# Mutations in a nanobody directed at a rosid glycosyl hydrolase family protein

Target, a glycosyl hydrolase family protein from rosids: MPILWKRTMLALLILSITPRKSDGELEQWCVADEQTPDDELQMALDWACGKGGADCSKIQVNQPCYLPNTVRDHASYAFNSYFQKFKHKGGSCYFKGAAIITELDPSHSSCQYEFHP

Starting nanobody, numbered sequentially along the chain: QVQLQESGGGLEQAGDSLRLSCAASGLTSSTVGAGWFRQAPGKEREFVAYINWDSGSTYYTNSVKGRFTISRDNAKNTVYLQMNSLKPEDTAVYYCARGTGVYLSRTPEGYDYWGQGTQVTVSS

All structures and binding effects described here were predicted by computation, and none was measured.

## Trial 1: T31→I, W53→L and G101→L

With T31→I, W53→L and G101→L, the binder was predicted to engage the target better than the starting design did. Positions 31 (CDR1) and 53 (CDR2) made no persistent contact before or after, and the new CDR3 leucine only grazed target Q60. Binder T100 gained a backbone hydrogen bond to Q60, and Y59 reached target D38, while binder Y103 lost its bond to Q60 and its packing against target I59. The benefit may therefore have been indirect, through a resettling of CDR3. All three mutations were carried forward.

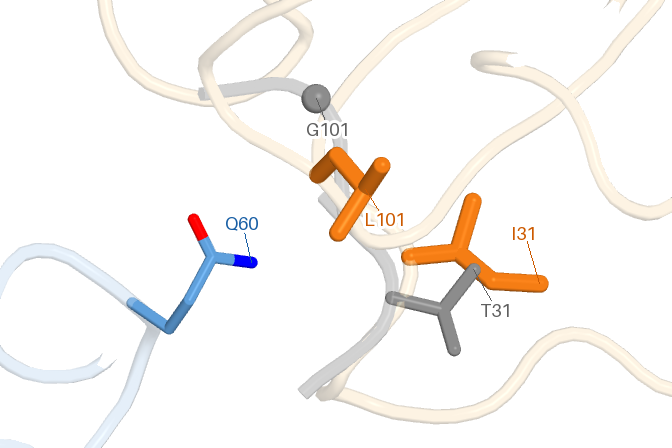
G101→L and T31→I are shown with target Q60, with old side chains in gray, new ones in orange and target residues in blue. Here and below, any dashes link polar atoms that lie close in one sampled model; the discussion ignores those that don't recur across predictions.

## Trial 2: L101→V and R106→K

For L101→V with R106→K, the prediction was weaker binding than the best design so far. In CDR3, V101 packed more closely on target Q60, and K106 exchanged arginine's contact with target M43 for a backbone hydrogen bond to D46. Binder T100 and V102, however, both lost their backbone bonds to Q60, which plausibly outweighed the new contacts. The pair was discarded.

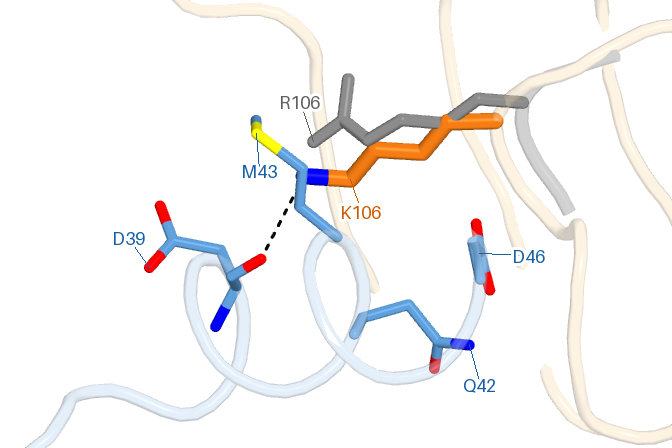
R106→K is shown with target D39, Q42, M43 and D46.

## Trial 3: G33→R, D54→H and Y59→F

Introducing G33→R, D54→H and Y59→F raised predicted binding. R33, in CDR1, brushed target Q42, where glycine had made no stable contact. In CDR2, H54 retained the aspartate's hydrogen bond to target Y66, while F59 kept only D39 of the tyrosine's target partners D38, D39 and Q42. Binder S105 now packed against Q42. These modest shifts did not reveal which mutation helped, and all three were kept.

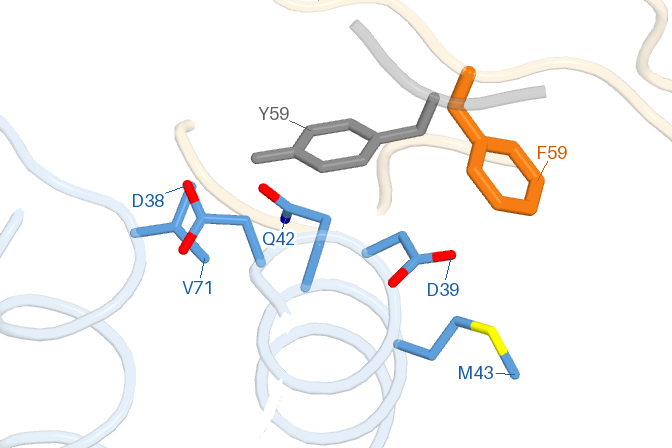
Y59→F is shown with target D38, D39, Q42, M43 and V71.

## Trial 4: S30→L and Y103→I

The S30→L, Y103→I variant was predicted to be a far worse binder than the best design so far, and no reliable complex could be modelled. Binder S30 had only skimmed target V61, whereas Y103, in CDR3, had rested on target L45, C49 and C56. Losing a broad ring from this nonpolar patch seemed the likelier cause, although the two mutations were not separated.

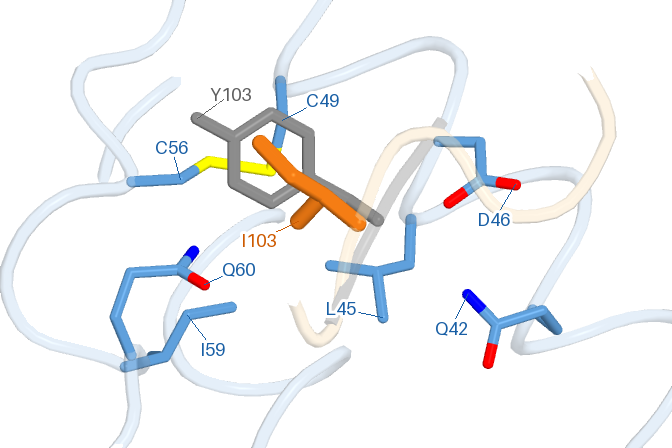
Y103→I is shown with target Q42, L45, D46, C49, C56, I59 and Q60.

## Trial 5: V102→Y, S105→H and R106→F

Once the binder took on V102→Y, S105→H and R106→F, its predicted engagement was severely impaired, and its placement became uncertain. V102 had nestled among target I59, Y66 and H74, with backbone bonds to Q42 and Q60. S105 had hydrogen-bonded to target D46 through both backbone and side chain, and R106 had bonded to the target's D39 backbone while lying against M43. Three rings may have crowded these sites, and phenylalanine lacked arginine's side-chain donors.

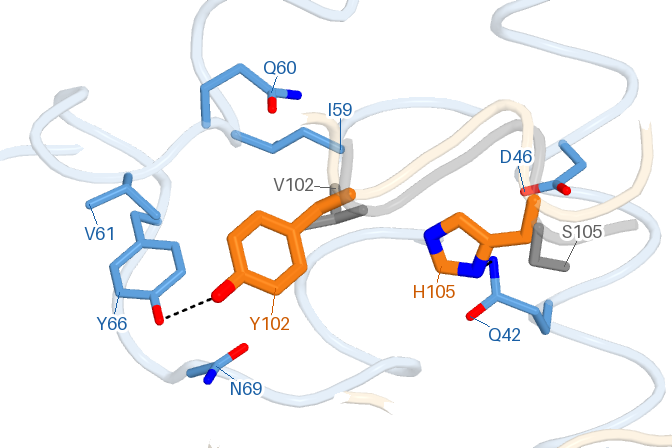
V102→Y and S105→H are shown with target Q42, D46, I59, Q60, V61, Y66 and N69.

## Trial 6: V102→A, S105→D and R106→H

The prediction for V102→A, S105→D and R106→H was much weaker binding, with no dependable binding geometry. Alanine would have filled less of the space among target I59, Y66 and H74. Aspartate would have set a negative charge beside target D46 in place of a hydrogen-bonding hydroxyl, and histidine lacked arginine's reach toward target D39. Any of these could have contributed.

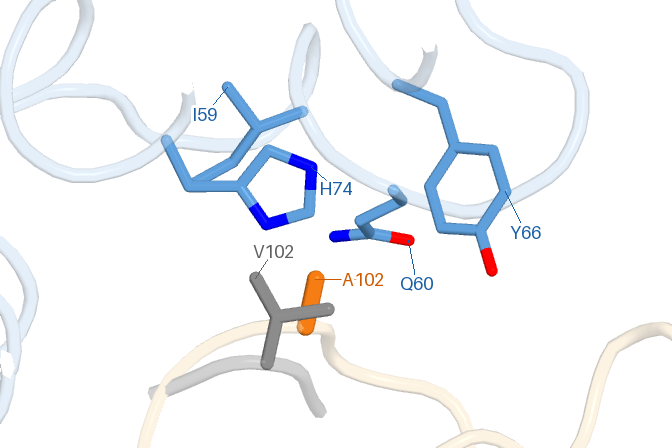
V102→A is shown with target I59, Q60, Y66 and H74.

## Trial 7: Y103→T, L104→I and R106→H

Introducing Y103→T, L104→I and R106→H sharply lowered predicted binding. T103 still touched target L45 and C49, and added I59 and a hydrogen bond to Q60, but lost C56. I104 preserved the backbone bond to target D46. H106 stayed on target M43 and bonded to D46 instead of D39. Binder V102 gained packing on Q60, while T100 lost its bond there. The new contacts apparently could not replace those given up.

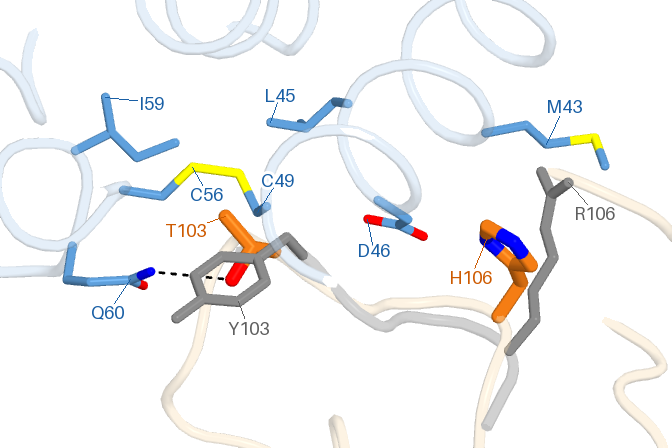
Y103→T and R106→H are shown with target M43, L45, D46, C49, C56, I59 and Q60.

## Trial 8: Y103→V and L104→F

The Y103→V, L104→F variant was modelled as a much poorer binder than the best design so far. V103 reached target L45 and C49 but not C56. F104 kept the backbone bond to target D46 and added packing on C49 and G50. Binder V102 again packed on target Q60 as T100 lost its bond to it. A ring at 104 thus did not appear to substitute for one at 103.

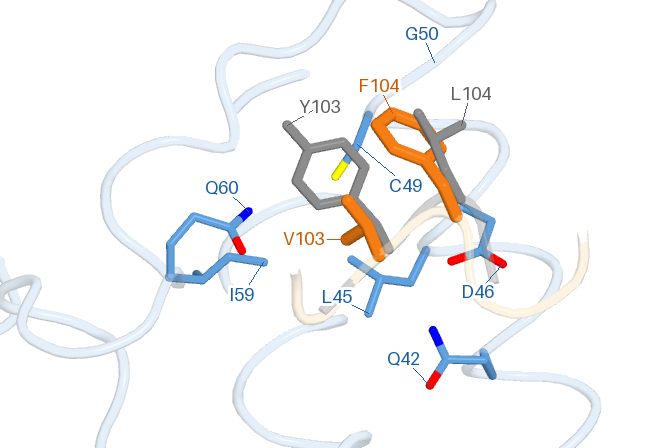
Y103→V and L104→F are shown with target Q42, L45, D46, C49, G50, I59 and Q60.

## Trial 9: L101→F and L104→I

With L101→F and L104→I, engagement was predicted to be greatly weakened, and the binder could not be placed reliably. L101 had only grazed target Q60, and L104 had held target D46 through its backbone, so the old contacts did not explain the loss. Added bulk at 101 or branching near the backbone at 104 may have distorted CDR3.

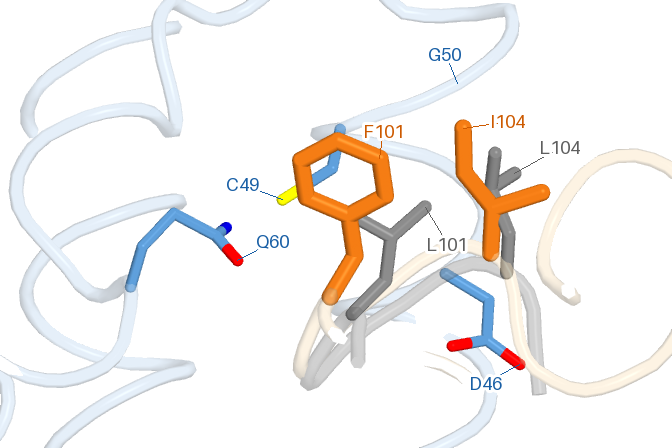
L104→I and L101→F are shown with target D46, C49, G50 and Q60.

## Trial 10: L101→S and S105→F

For L101→S with S105→F, the expectation was far weaker binding, without a trustworthy model of the complex. Serine at 101 gave up little direct contact. Phenylalanine at 105, however, removed the hydroxyl that had bonded to target D46 and brought a large ring beside target Q42, making it the more obvious suspect.

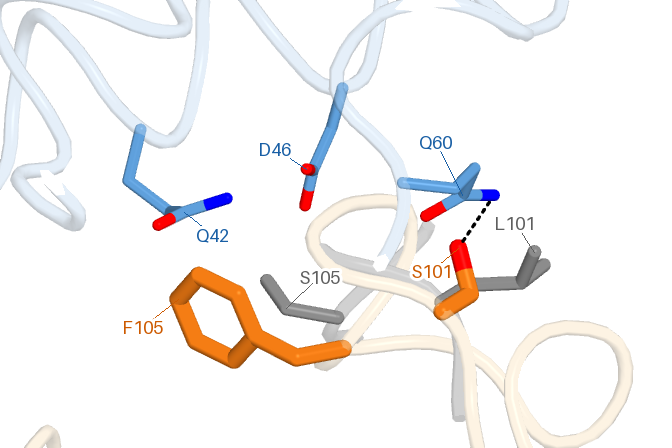
S105→F and L101→S are shown with target Q42, D46 and Q60.

## Trial 11: F59→L, L101→Q and Y103→R

Introducing F59→L, L101→Q and Y103→R greatly reduced predicted binding. L59 extended its packing from target D39 to Q42 and M43, binder S57 gained a hydrogen bond to target D38, and Q101 skimmed target Q60 as leucine had. R103, however, kept only target C49, losing L45 and C56, and binder T100 lost its bond to Q60. A flexible, charged side chain probably suited the nonpolar patch poorly.

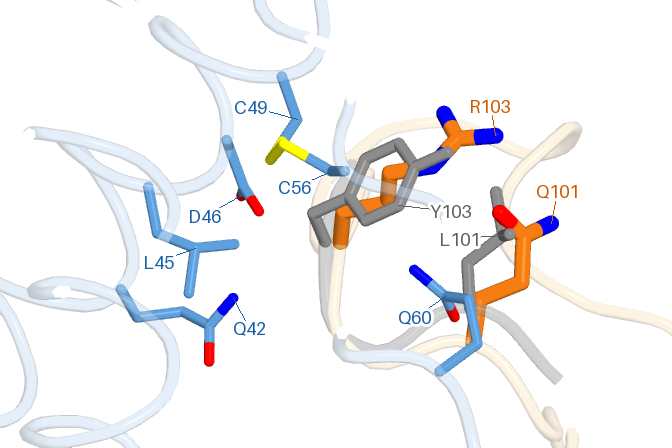
Y103→R and L101→Q are shown with target Q42, L45, D46, C49, C56 and Q60.

## Trial 12: F59→Y and S105→R

The F59→Y, S105→R variant was predicted to bind far worse than the best design so far, and its position on the target was unresolved. Tyrosine at 59 had been accommodated against target D39 in earlier designs, which directed suspicion toward R105. Although opposite in charge to target D46, arginine was probably too long for the space serine occupied beside Q42 and D46.

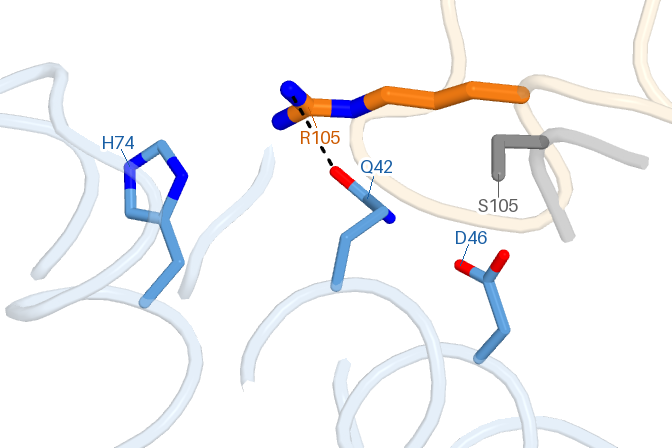
S105→R is shown with target Q42, D46 and H74.

## Trial 13: V32→W, L101→T and S105→Y

When the binder took on V32→W, L101→T and S105→Y, predicted engagement fell steeply, and no convincing complex emerged. V32, in CDR1, had lightly touched target V61 and Y66, and L101 had lightly touched Q60. Tryptophan may have crowded that target loop, while tyrosine at 105 would have held its hydroxyl much farther out than the serine that bonded to target D46.

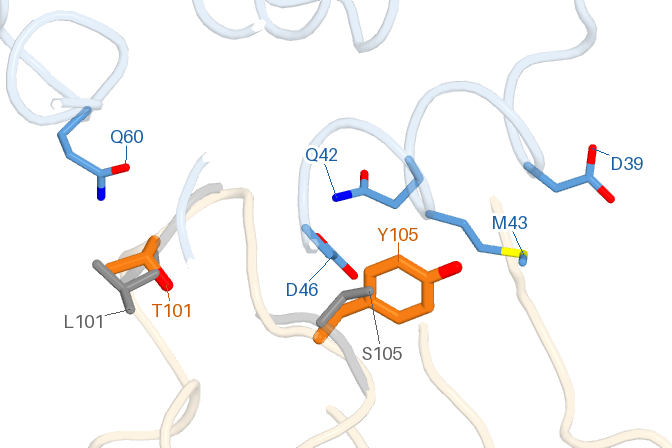
S105→Y and L101→T are shown in the variant laid onto the earlier design's pose, with target D39, Q42, M43, D46 and Q60.

## Trial 14: S105→Y and R106→K

The prediction for S105→Y with R106→K was much weaker binding, again without a reliable placement. Both original residues had held the target helix, S105 at Q42 and D46, and R106 at D39 and M43. K106 had still allowed a modelled complex in trial 2, so the bulky tyrosine seemed the larger problem.

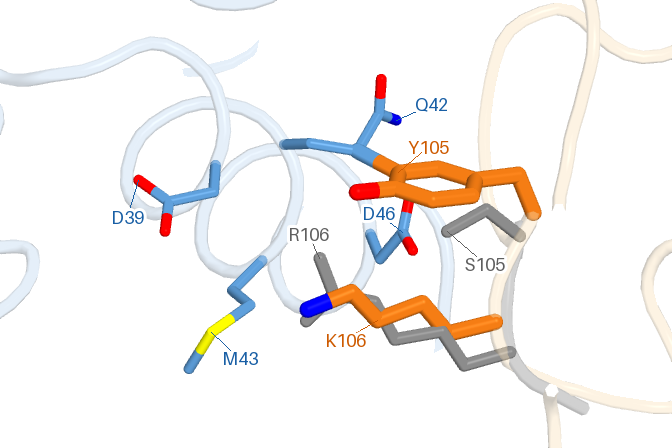
S105→Y and R106→K are shown with target D39, Q42, M43 and D46.

## Trial 15: F59→L, L101→P and V102→F

Introducing F59→L, L101→P and V102→F drastically lowered predicted binding and left the complex ill defined. L59 had packed against target D39 in trial 11, pointing toward the CDR3 mutations. Proline may have bent the backbone between binder T100 and V102, both bonded to target Q60, and phenylalanine may have overfilled valine's site among target I59, Y66 and H74.

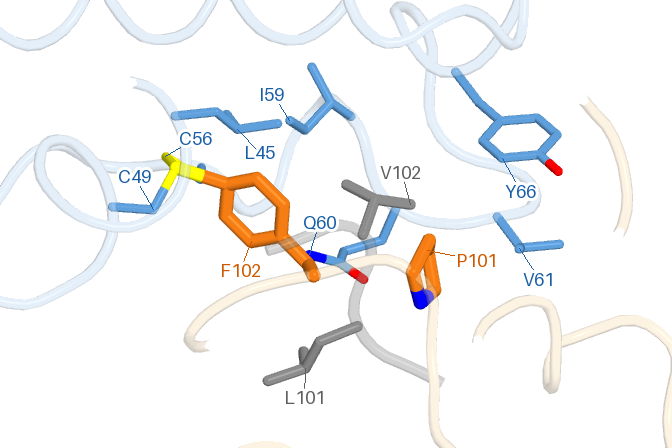
V102→F and L101→P are shown with target L45, C49, C56, I59, Q60, V61 and Y66.

## Trial 16: H54→D and S55→G

The H54→D, S55→G variant was predicted to be a far better binder than the best design so far. The restored CDR2 aspartate hydrogen-bonded to target N69, whereas both H54 and the original D54 had bonded to Y66. Position 55 made no persistent contact as either residue. Glycine's backbone freedom may have let the loop present the carboxylate to the amide of N69, but neither mutation was tested alone. Both were kept.

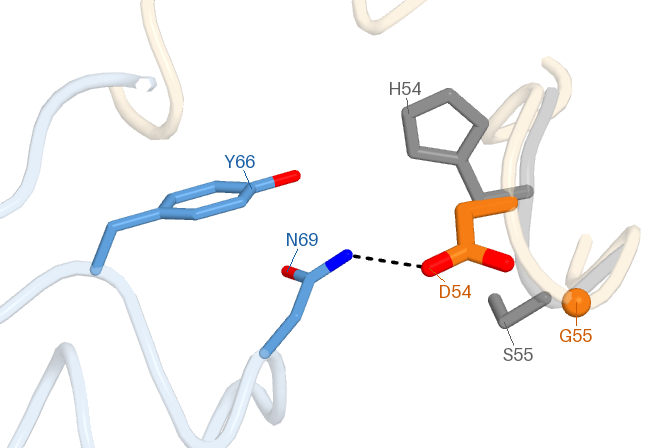
H54→D and S55→G are shown with target Y66 and N69.

## The final design and the target's preferences

The best design overall came from trial 16 and differed from the start by T31→I, G33→R, W53→L, S55→G, Y59→F and G101→L. Its interface was modelled with confidence, and its predicted binding was far better than that of the starting nanobody.

Final sequence: QVQLQESGGGLEQAGDSLRLSCAASGLTSSIVRAGWFRQAPGKEREFVAYINLDGGSTFYTNSVKGRFTISRDNAKNTVYLQMNSLKPEDTAVYYCARGTLVYLSRTPEGYDYWGQGTQVTVSS

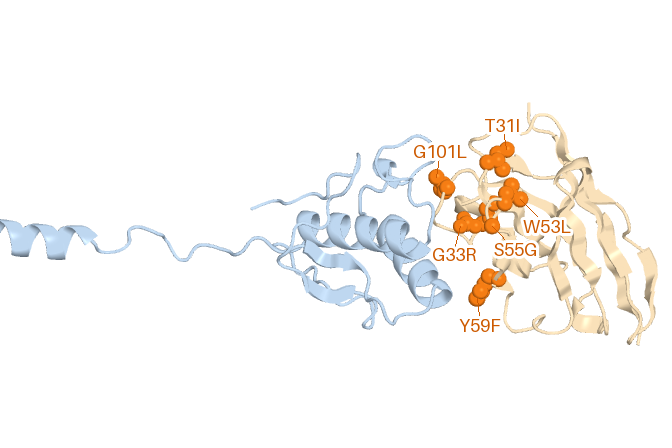
The whole final complex is shown with the target in pale blue, the binder in pale orange and side chains differing from the start as orange spheres.

The predictions favored an interface carried by binder residues 100–106, although every trial changed several positions, so individual preferences remained inferences. They favored a compact nonpolar valine at 102 against target I59, Y66 and H74, and a broad tyrosine ring at 103 across target L45, C49 and C56. Along the target helix, they favored a small hydroxyl at binder 105 for D46 and a long arginine at 106 for M43 and the D39 backbone. Leucines at 101 and 104 accompanied the favored backbone bonds from binder T100 and V102 to target Q60, V102 to Q42, and L104 to D46. In CDR2, the favored arrangement placed F59 on target D39 and D54, followed by glycine, beside target N69.

The predictions disfavored variants with rings or alanine at binder 102, smaller or charged residues at 103, and bulky or charged residues at 105. They also disfavored gaining contacts elsewhere at the cost of the backbone bonds to target Q60.